The target is a HemN C-terminal domain-containing protein from Pseudoalteromonas, possibly just one domain of it.

Target sequence: MERLQNMYSIMLLSKLKASFPESCDINHHTFSLPYVDQQLLEDVVTNHLNEGLIQVDGRDQYSLTTKAIALFGEDE

Starting antibody Fv, numbered sequentially along each chain: VH: QVQLVQSGAEVKKPGSSVKVSCKASGYSFIYFFLNWVRQAPGQGLEWMGRILANLDDTDYNGKFKGRVTITADKSTSTAYMELSSLRSEDTAVYYCARESHVSKGLDYWGQGTLVTVSS VL: DIVMTQTPLSLPVTPGEPASISCRSSKSVVSSSGINLLYWYLQKPGQSPQLLIYQASYRASGVPDRFSGSGSGTDFTLKISRVEAEDVGVYYCAQALDNPITFGGGTKVEIK

Co-folded model of the target and the binder:
Amino acid sequence: MERLQNMYSIMLLSKLKASFPESCDINHHTFSLPYVDQQLLEDVVTNHLNEGLIQVDGRDQYSLTTKAIALFGEDE
Amino acid sequence: QVQLVQSGAEVKKPGSSVKVSCKASGYSFIYFFLNWVRQAPGQGLEWMGRILANLDDTDYNGKFKGRVTITADKSTSTAYMELSSLRSEDTAVYYCARESHVSKGLDYWGQGTLVTVSS
Amino acid sequence: DIVMTQTPLSLPVTPGEPASISCRSSKSVVSSSGINLLYWYLQKPGQSPQLLIYQASYRASGVPDRFSGSGSGTDFTLKISRVEAEDVGVYYCAQALDNPITFGGGTKVEIK
């Protein structure tokens, strides 16, 4: 459970980092996995919204926040 | 356990307004679109609009021509739908429903609020 | 607005037998990323609707595997491999490609 949750978190944040500064869609197919634990992925997305690492807009598009970019700045 | 609990049934006269509440619990209310869908007696489902409370961002079905106002109170995790200039054809059960981030479908629904418009 | 057309309008079934419901949209409901934004809901008697199938073919959490969705573009099908008594109610397809979100007229499944 914790390993799968961490995998979803890394995949989500990596996807959004690769799209930055552009926003992108998140859904069942975002990770190209044959199976997704829907509730666990819902929880991961929600946790990152609550932590202020990601944001969602009125067009259902997701992006990293400035807080997250500050945390990842060492990679650039 | 996600729950959406709606306000009670209402009887209204034509020309008046109604405001239905939807109190959310068990999830981070402000980060999920909260949708309103109605169902006239013996008929199908009709989407009215939605709100993303975090941004106070709304989207409406143009069929209602500005008669619908959707709002949210972040401190109480409660969404509201107000329908003005009521007509008899507005008699329906009004539902609130949460939009999933994963499926983008309406995964949890309130119990419904019957609004009856009669003279 | 995208018009959603369901057939049949009424579907009497014998328990244990299969059931099939058709949904057609007035235009393609495929997103720019190739995803069918097509949904199936069940409204059991006296209850609120519940999500069964999302994005044409994926079962929502807790939905039994006797329910399956298929199709693409404008032509979609919901199948129940063996109908059970608790499956009675009105089934609605819906599209979420364009606002307003629109629903089919419903298919009433009942035990004969």

Every structure and binding change here is a computational prediction, not an observation.

The first step tries heavy-chain Y31K + H101N, and predicted binding drops sharply. Heavy-chain Y31 packs on target L49 and N50, while heavy-chain H101 lies against target E42, V45, L49 and Y62, hydrogen-bonding to E42 and Y62. The variant cannot be placed reliably, but losing both rings plausibly uncovers a partly hydrophobic patch.

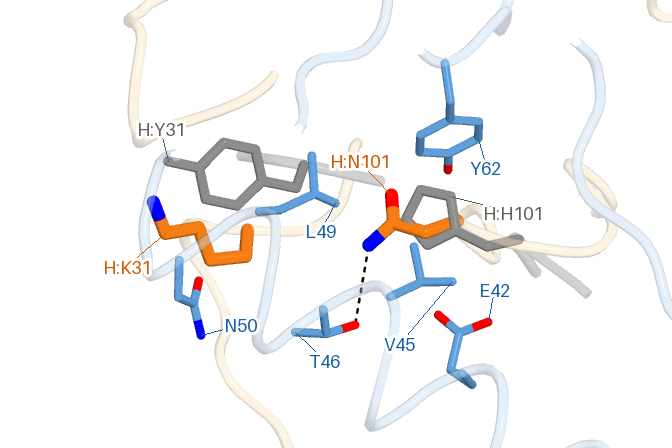
Heavy-chain Y31K + H101N near target E42, V45, L49, N50 and Y62, with old side chains gray, new ones orange and target residues blue. Throughout, dashed lines are the polar contacts of just the one model drawn; the text counts only contacts that most of the models share.

Heavy-chain S100Y + light-chain R59Y is predicted to make a far poorer binder than the parent. The serine hydrogen-bonds to target E42, and the arginine's backbone to target Q38. The new arrangement is uncertain, though tyrosine may be too bulky for the serine's place.

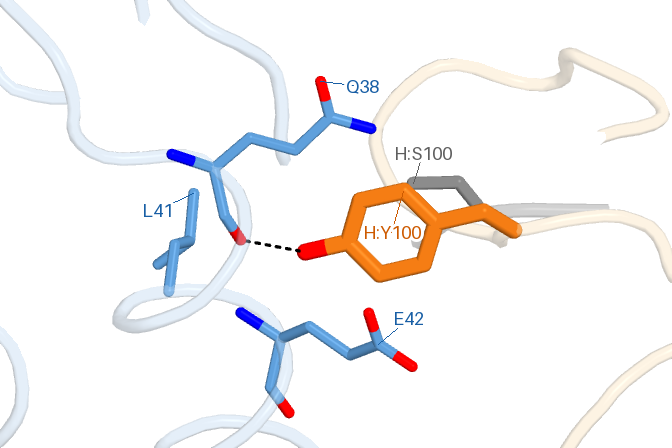
Heavy-chain S100Y near target Q38, L41 and E42.

Heavy-chain S28R + light-chain Y54K is expected to weaken binding. The serine hydrogen-bonds to target N50, and the tyrosine both packs on and hydrogen-bonds to target H28 and Q38. No dependable structure emerges, but a flexible lysine seems a poor substitute for a ring doing both jobs.

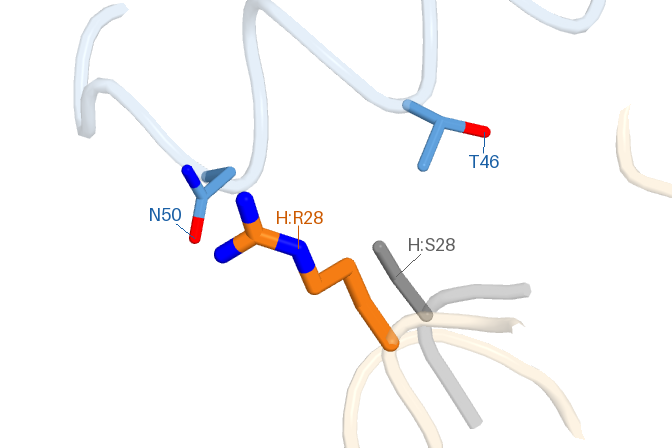
Heavy-chain S28R near target T46 and N50.

The predicted effect of heavy-chain F32K + R50Y is weaker binding. The lysine turns packing on target E42 into a salt bridge. The tyrosine packs on target R59, but gives up the arginine's salt bridge to target D60 and hydrogen bond to the target G58 backbone. Neighboring contacts rearrange too, so one new charge pair need not mean a net gain.

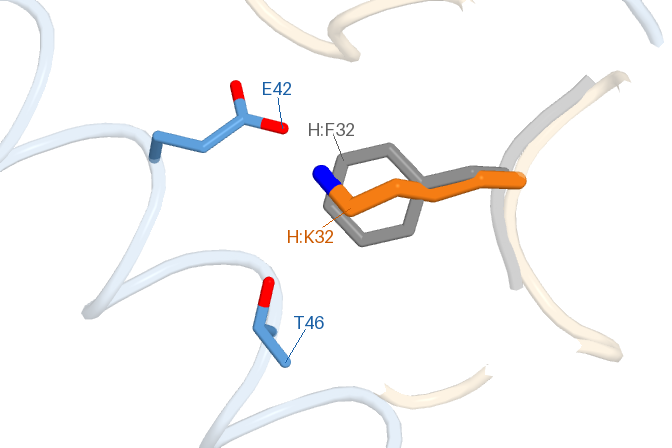
Heavy-chain F32K near target E42 and T46.

Judged against the parent, the predicted effect of heavy-chain F32R + D57K is a reduction in binding. The phenylalanine rests on target E42, and the aspartate hydrogen-bonds to the target G58 backbone, an oxygen's role that lysine cannot copy. Where the replacements sit is unclear.

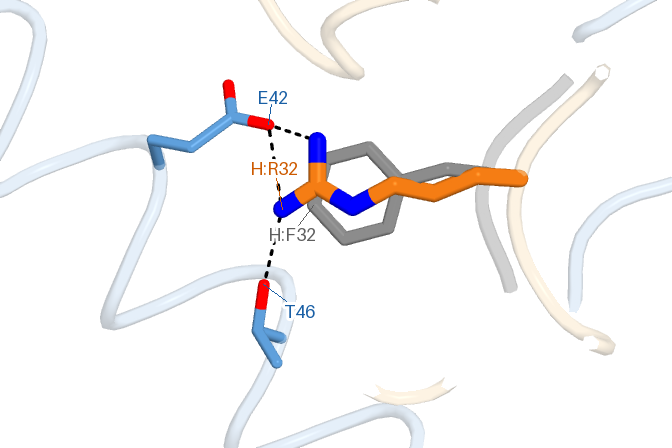
Heavy-chain F32R near target E42 and T46.

In the model, heavy-chain S28T + H101T greatly destabilizes the complex and leaves its geometry in doubt. Threonine keeps the kind of hydroxyl that bonds to target N50, but is probably too short to span target V45, L49 and Y62 as the histidine does.

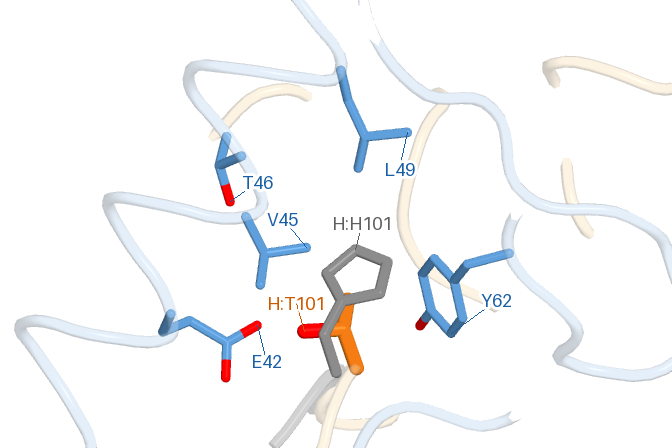
Heavy-chain H101T, overlaid on the parent's pose, near target E42, V45, L49 and Y62.

With heavy-chain S28L + E99K, predicted binding rises. The leucine trades a hydrogen bond to target N50 for packing on target T46. The glutamate sat beside the like-charged target D60, whereas the lysine forms a salt bridge with it, displacing that of heavy-chain R50. Heavy-chain R98 also pairs with target E42. Relieving repulsion plausibly helps, and this variant becomes the parent.

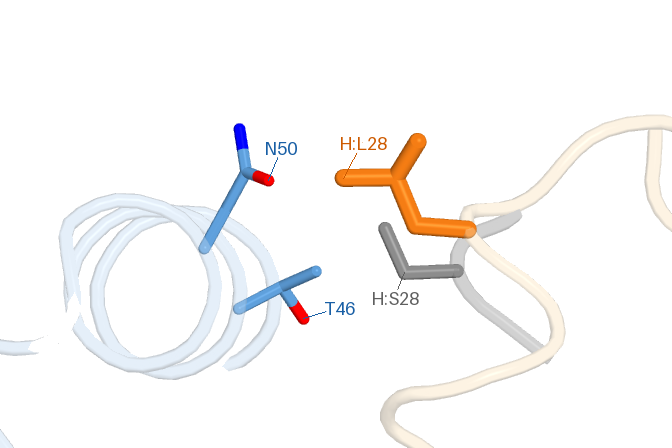
Heavy-chain S28L near target T46 and N50.

Heavy-chain L52Q + light-chain S33R is predicted to bind much more poorly than the parent. The leucine only grazes target V56, while the serine hydrogen-bonds to target D25 and N27. Arginine may overcrowd that polar site despite its complementary charge, but the structure is too uncertain to say.

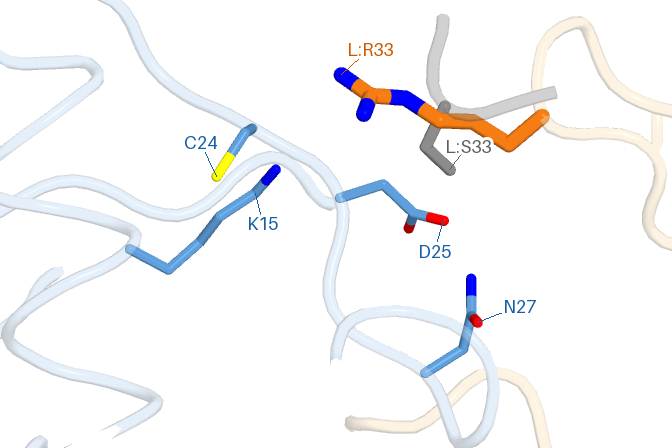
Light-chain S33R near target K15, C24, D25 and N27.

Heavy-chain K99W + light-chain I35Y is expected to improve binding. Tryptophan replaces the salt bridge to target D60 with a hydrogen bond, so this position evidently need not be positive. Tyrosine packs on target N27 and H29 as isoleucine did, perhaps more broadly, and heavy-chain V102 gains a backbone hydrogen bond with target H28. Both swaps carry forward.

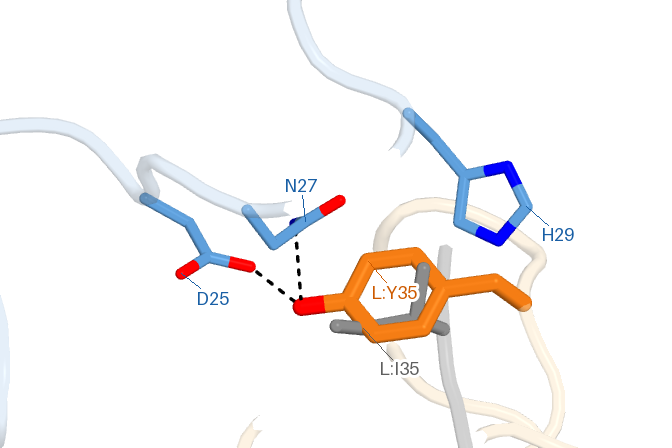
Light-chain I35Y near target D25, N27 and H29.

The expected effect of heavy-chain L28G + F33Y is much weaker binding. Glycine removes the side chain packed on target T46 and N50. Tyrosine only brushes target G58 and D60, where phenylalanine lay snugly. Around D60, heavy-chain K104 loses a salt bridge as heavy-chain R50 regains one. Looser packing at both sites may explain the loss.

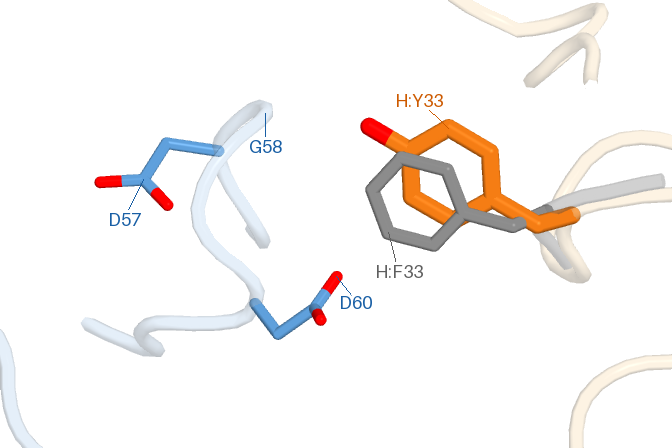
Heavy-chain F33Y near target D57, G58 and D60.

For heavy-chain L52F + light-chain Y35F, the computed effect on binding is a reduction. The heavy-chain phenylalanine reaches target V56 better than leucine did, and the light-chain ring still packs on target N27 and H29. These contacts do not explain the decline.

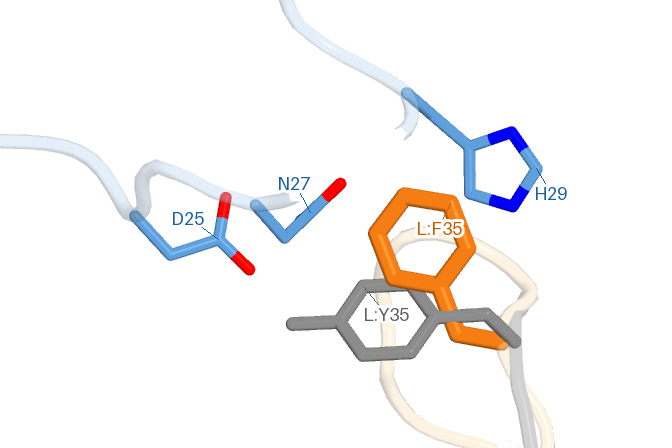
Light-chain Y35F near target D25, N27 and H29.

Heavy-chain L28I + light-chain A96R is predicted to stabilize the complex. Isoleucine preserves the packing on target T46 and N50. Alanine had no lasting contact, but the long, positive arginine reaches target D60 and forms a salt bridge, while heavy-chain W99 loses its hydrogen bond there. The new charge pair is a plausible cause, and both swaps join the parent.

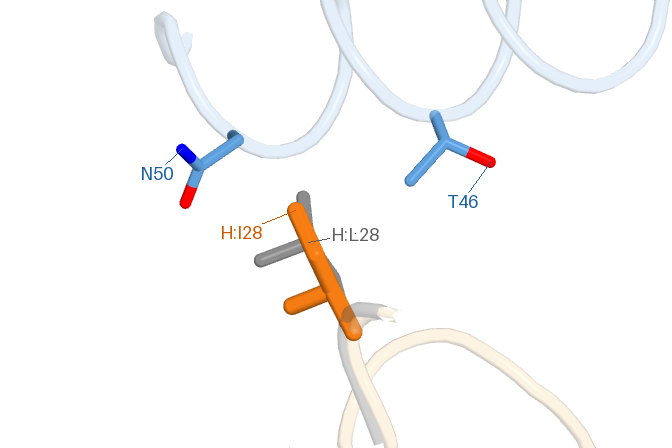
Heavy-chain L28I near target T46 and N50.

Trying heavy-chain S100H + H101T makes modelled binding fall steeply. Both original residues hydrogen-bond to target E42, and the variant has no trustworthy placement. Moving the histidine one position along apparently cannot replace its packing on target V45, L49 and Y62.

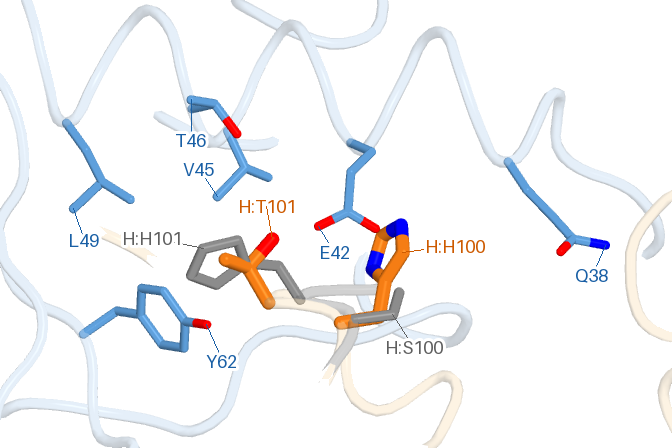
Heavy-chain S100H + H101T, overlaid on the parent's pose, near target Q38, E42, V45, L49 and Y62.

Light-chain Y35I + Y58N is modelled as a poorer binder than the parent. Isoleucine still packs on target H29, but asparagine barely reaches target H28, where its tyrosine covered both histidines. Heavy-chain V102 also loses its hold on H28, suggesting that the rings help seat this target loop.

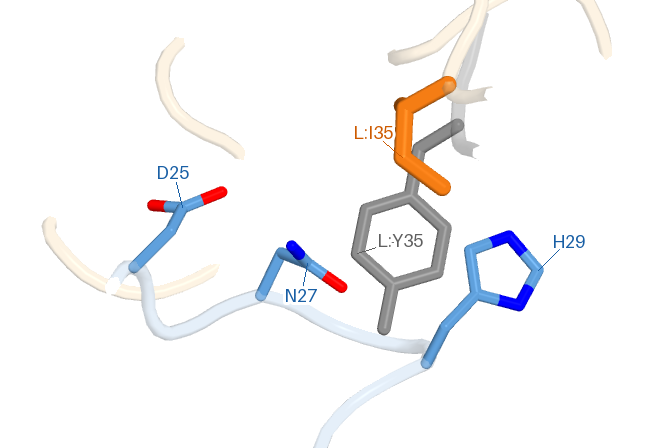
Light-chain Y35I near target D25, N27 and H29.

Heavy-chain V102D + light-chain Y58I is expected to weaken binding severely. The valine nestles against target H28, L41 and E42, and the tyrosine against target H28 and H29. The new contacts are unresolved, but aspartate would bring negative charge beside a leucine and a glutamate, a poor match for both.

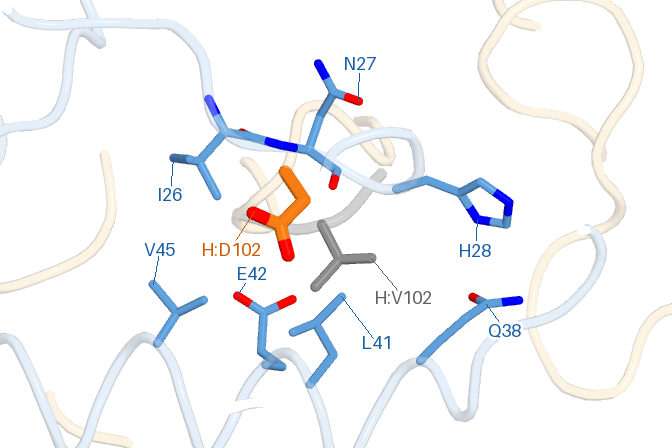
Heavy-chain V102D, overlaid on the parent's pose, near target H28, Q38, L41 and E42.

The predicted effect of heavy-chain Y31F + light-chain Y58F is binding that is neither stronger nor weaker. The rings keep their packing, the first on target L49 and N50 and the second on target H28 and H29, so the hydroxyls appear dispensable. The parent keeps its tyrosines.

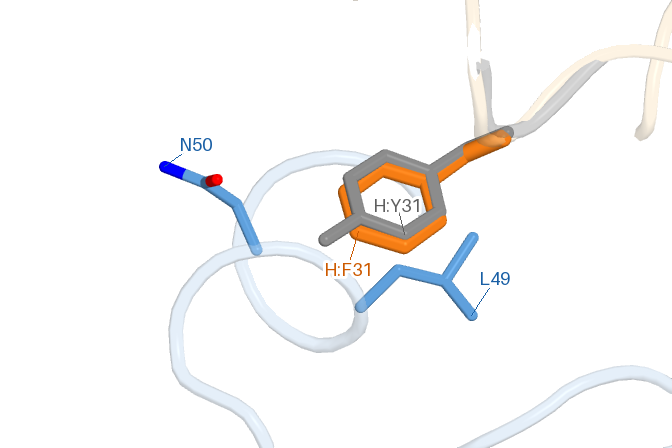
Heavy-chain Y31F near target L49 and N50.

Relative to the parent, the predicted effect of light-chain S61A + R96Q is reduced binding. Serine and alanine alike hardly touch target Q38. Neutral glutamine, however, loses the salt bridge to target D60, and heavy-chain K104 loses its hydrogen bond to target Y62. This supports a role for the arginine's charge and reach.

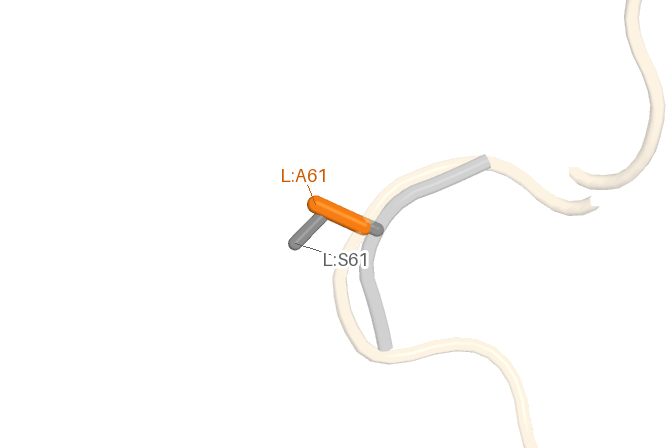
Light-chain S61A, with no target residue close enough to be drawn.

Heavy-chain S100G + light-chain Y54R strongly destabilizes the modelled complex. Glycine gives up the serine's hydrogen bond to target E42. Arginine still hydrogen-bonds to target H28 and Q38, but no longer packs on H28. The antibody shifts and loses packing on target D57, G58 and D60, so local changes seem to spread across the interface.

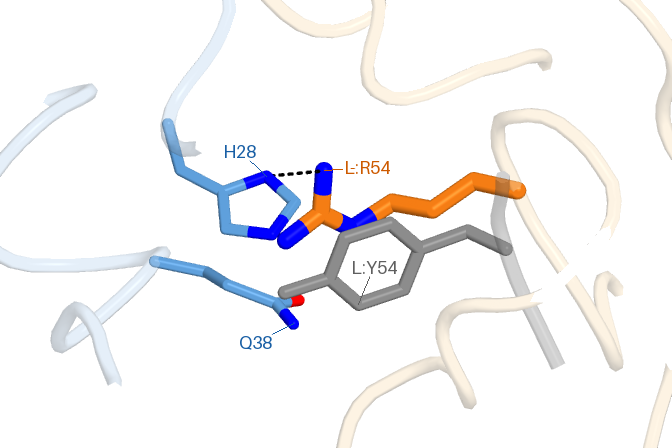
Light-chain Y54R near target H28 and Q38.

The best design overall carries heavy-chain S28I + E99W and light-chain I35Y + A96R. It is predicted to bind far better than the starting antibody, with a confidently modelled interface.

Final sequence: VH: QVQLVQSGAEVKKPGSSVKVSCKASGYIFIYFFLNWVRQAPGQGLEWMGRILANLDDTDYNGKFKGRVTITADKSTSTAYMELSSLRSEDTAVYYCARWSHVSKGLDYWGQGTLVTVSS VL: DIVMTQTPLSLPVTPGEPASISCRSSKSVVSSSGYNLLYWYLQKPGQSPQLLIYQASYRASGVPDRFSGSGSGTDFTLKISRVEAEDVGVYYCAQRLDNPITFGGGTKVEIK

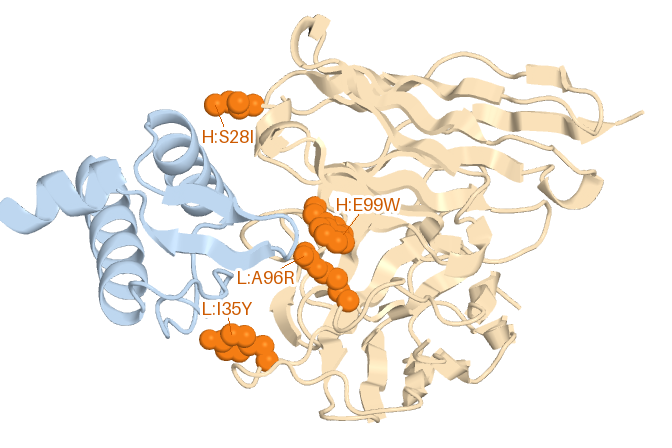
The whole final complex, with the target pale blue, the binder pale orange and side chains that differ from the start as orange spheres.

Because the swaps come in pairs, preferences at single positions remain inferences. On the target's helical face, from L41 to N50, the predictions favor a small hydrogen-bonding serine at heavy-chain 100, histidine at 101 and hydrophobic valine at 102, flanked by aromatic rings at heavy-chain 31 and 32 and a branched aliphatic side chain at heavy-chain 28. Around target H28, H29 and Q38, they favor rings: tyrosine at light-chain 35 and 54, and tyrosine or phenylalanine at light-chain 58. Near target G58 and D60, they favor phenylalanine at heavy-chain 33, tryptophan at heavy-chain 99 and positive partners for D60, supplied by light-chain R96 and heavy-chain K104.

The predictions argue against acidic side chains beside target D60 or E42, against shrinking well-packed residues or enlarging hydrogen-bonding serines such as heavy-chain S100, and against trading a packed ring for a positive charge merely because an acidic residue lies nearby.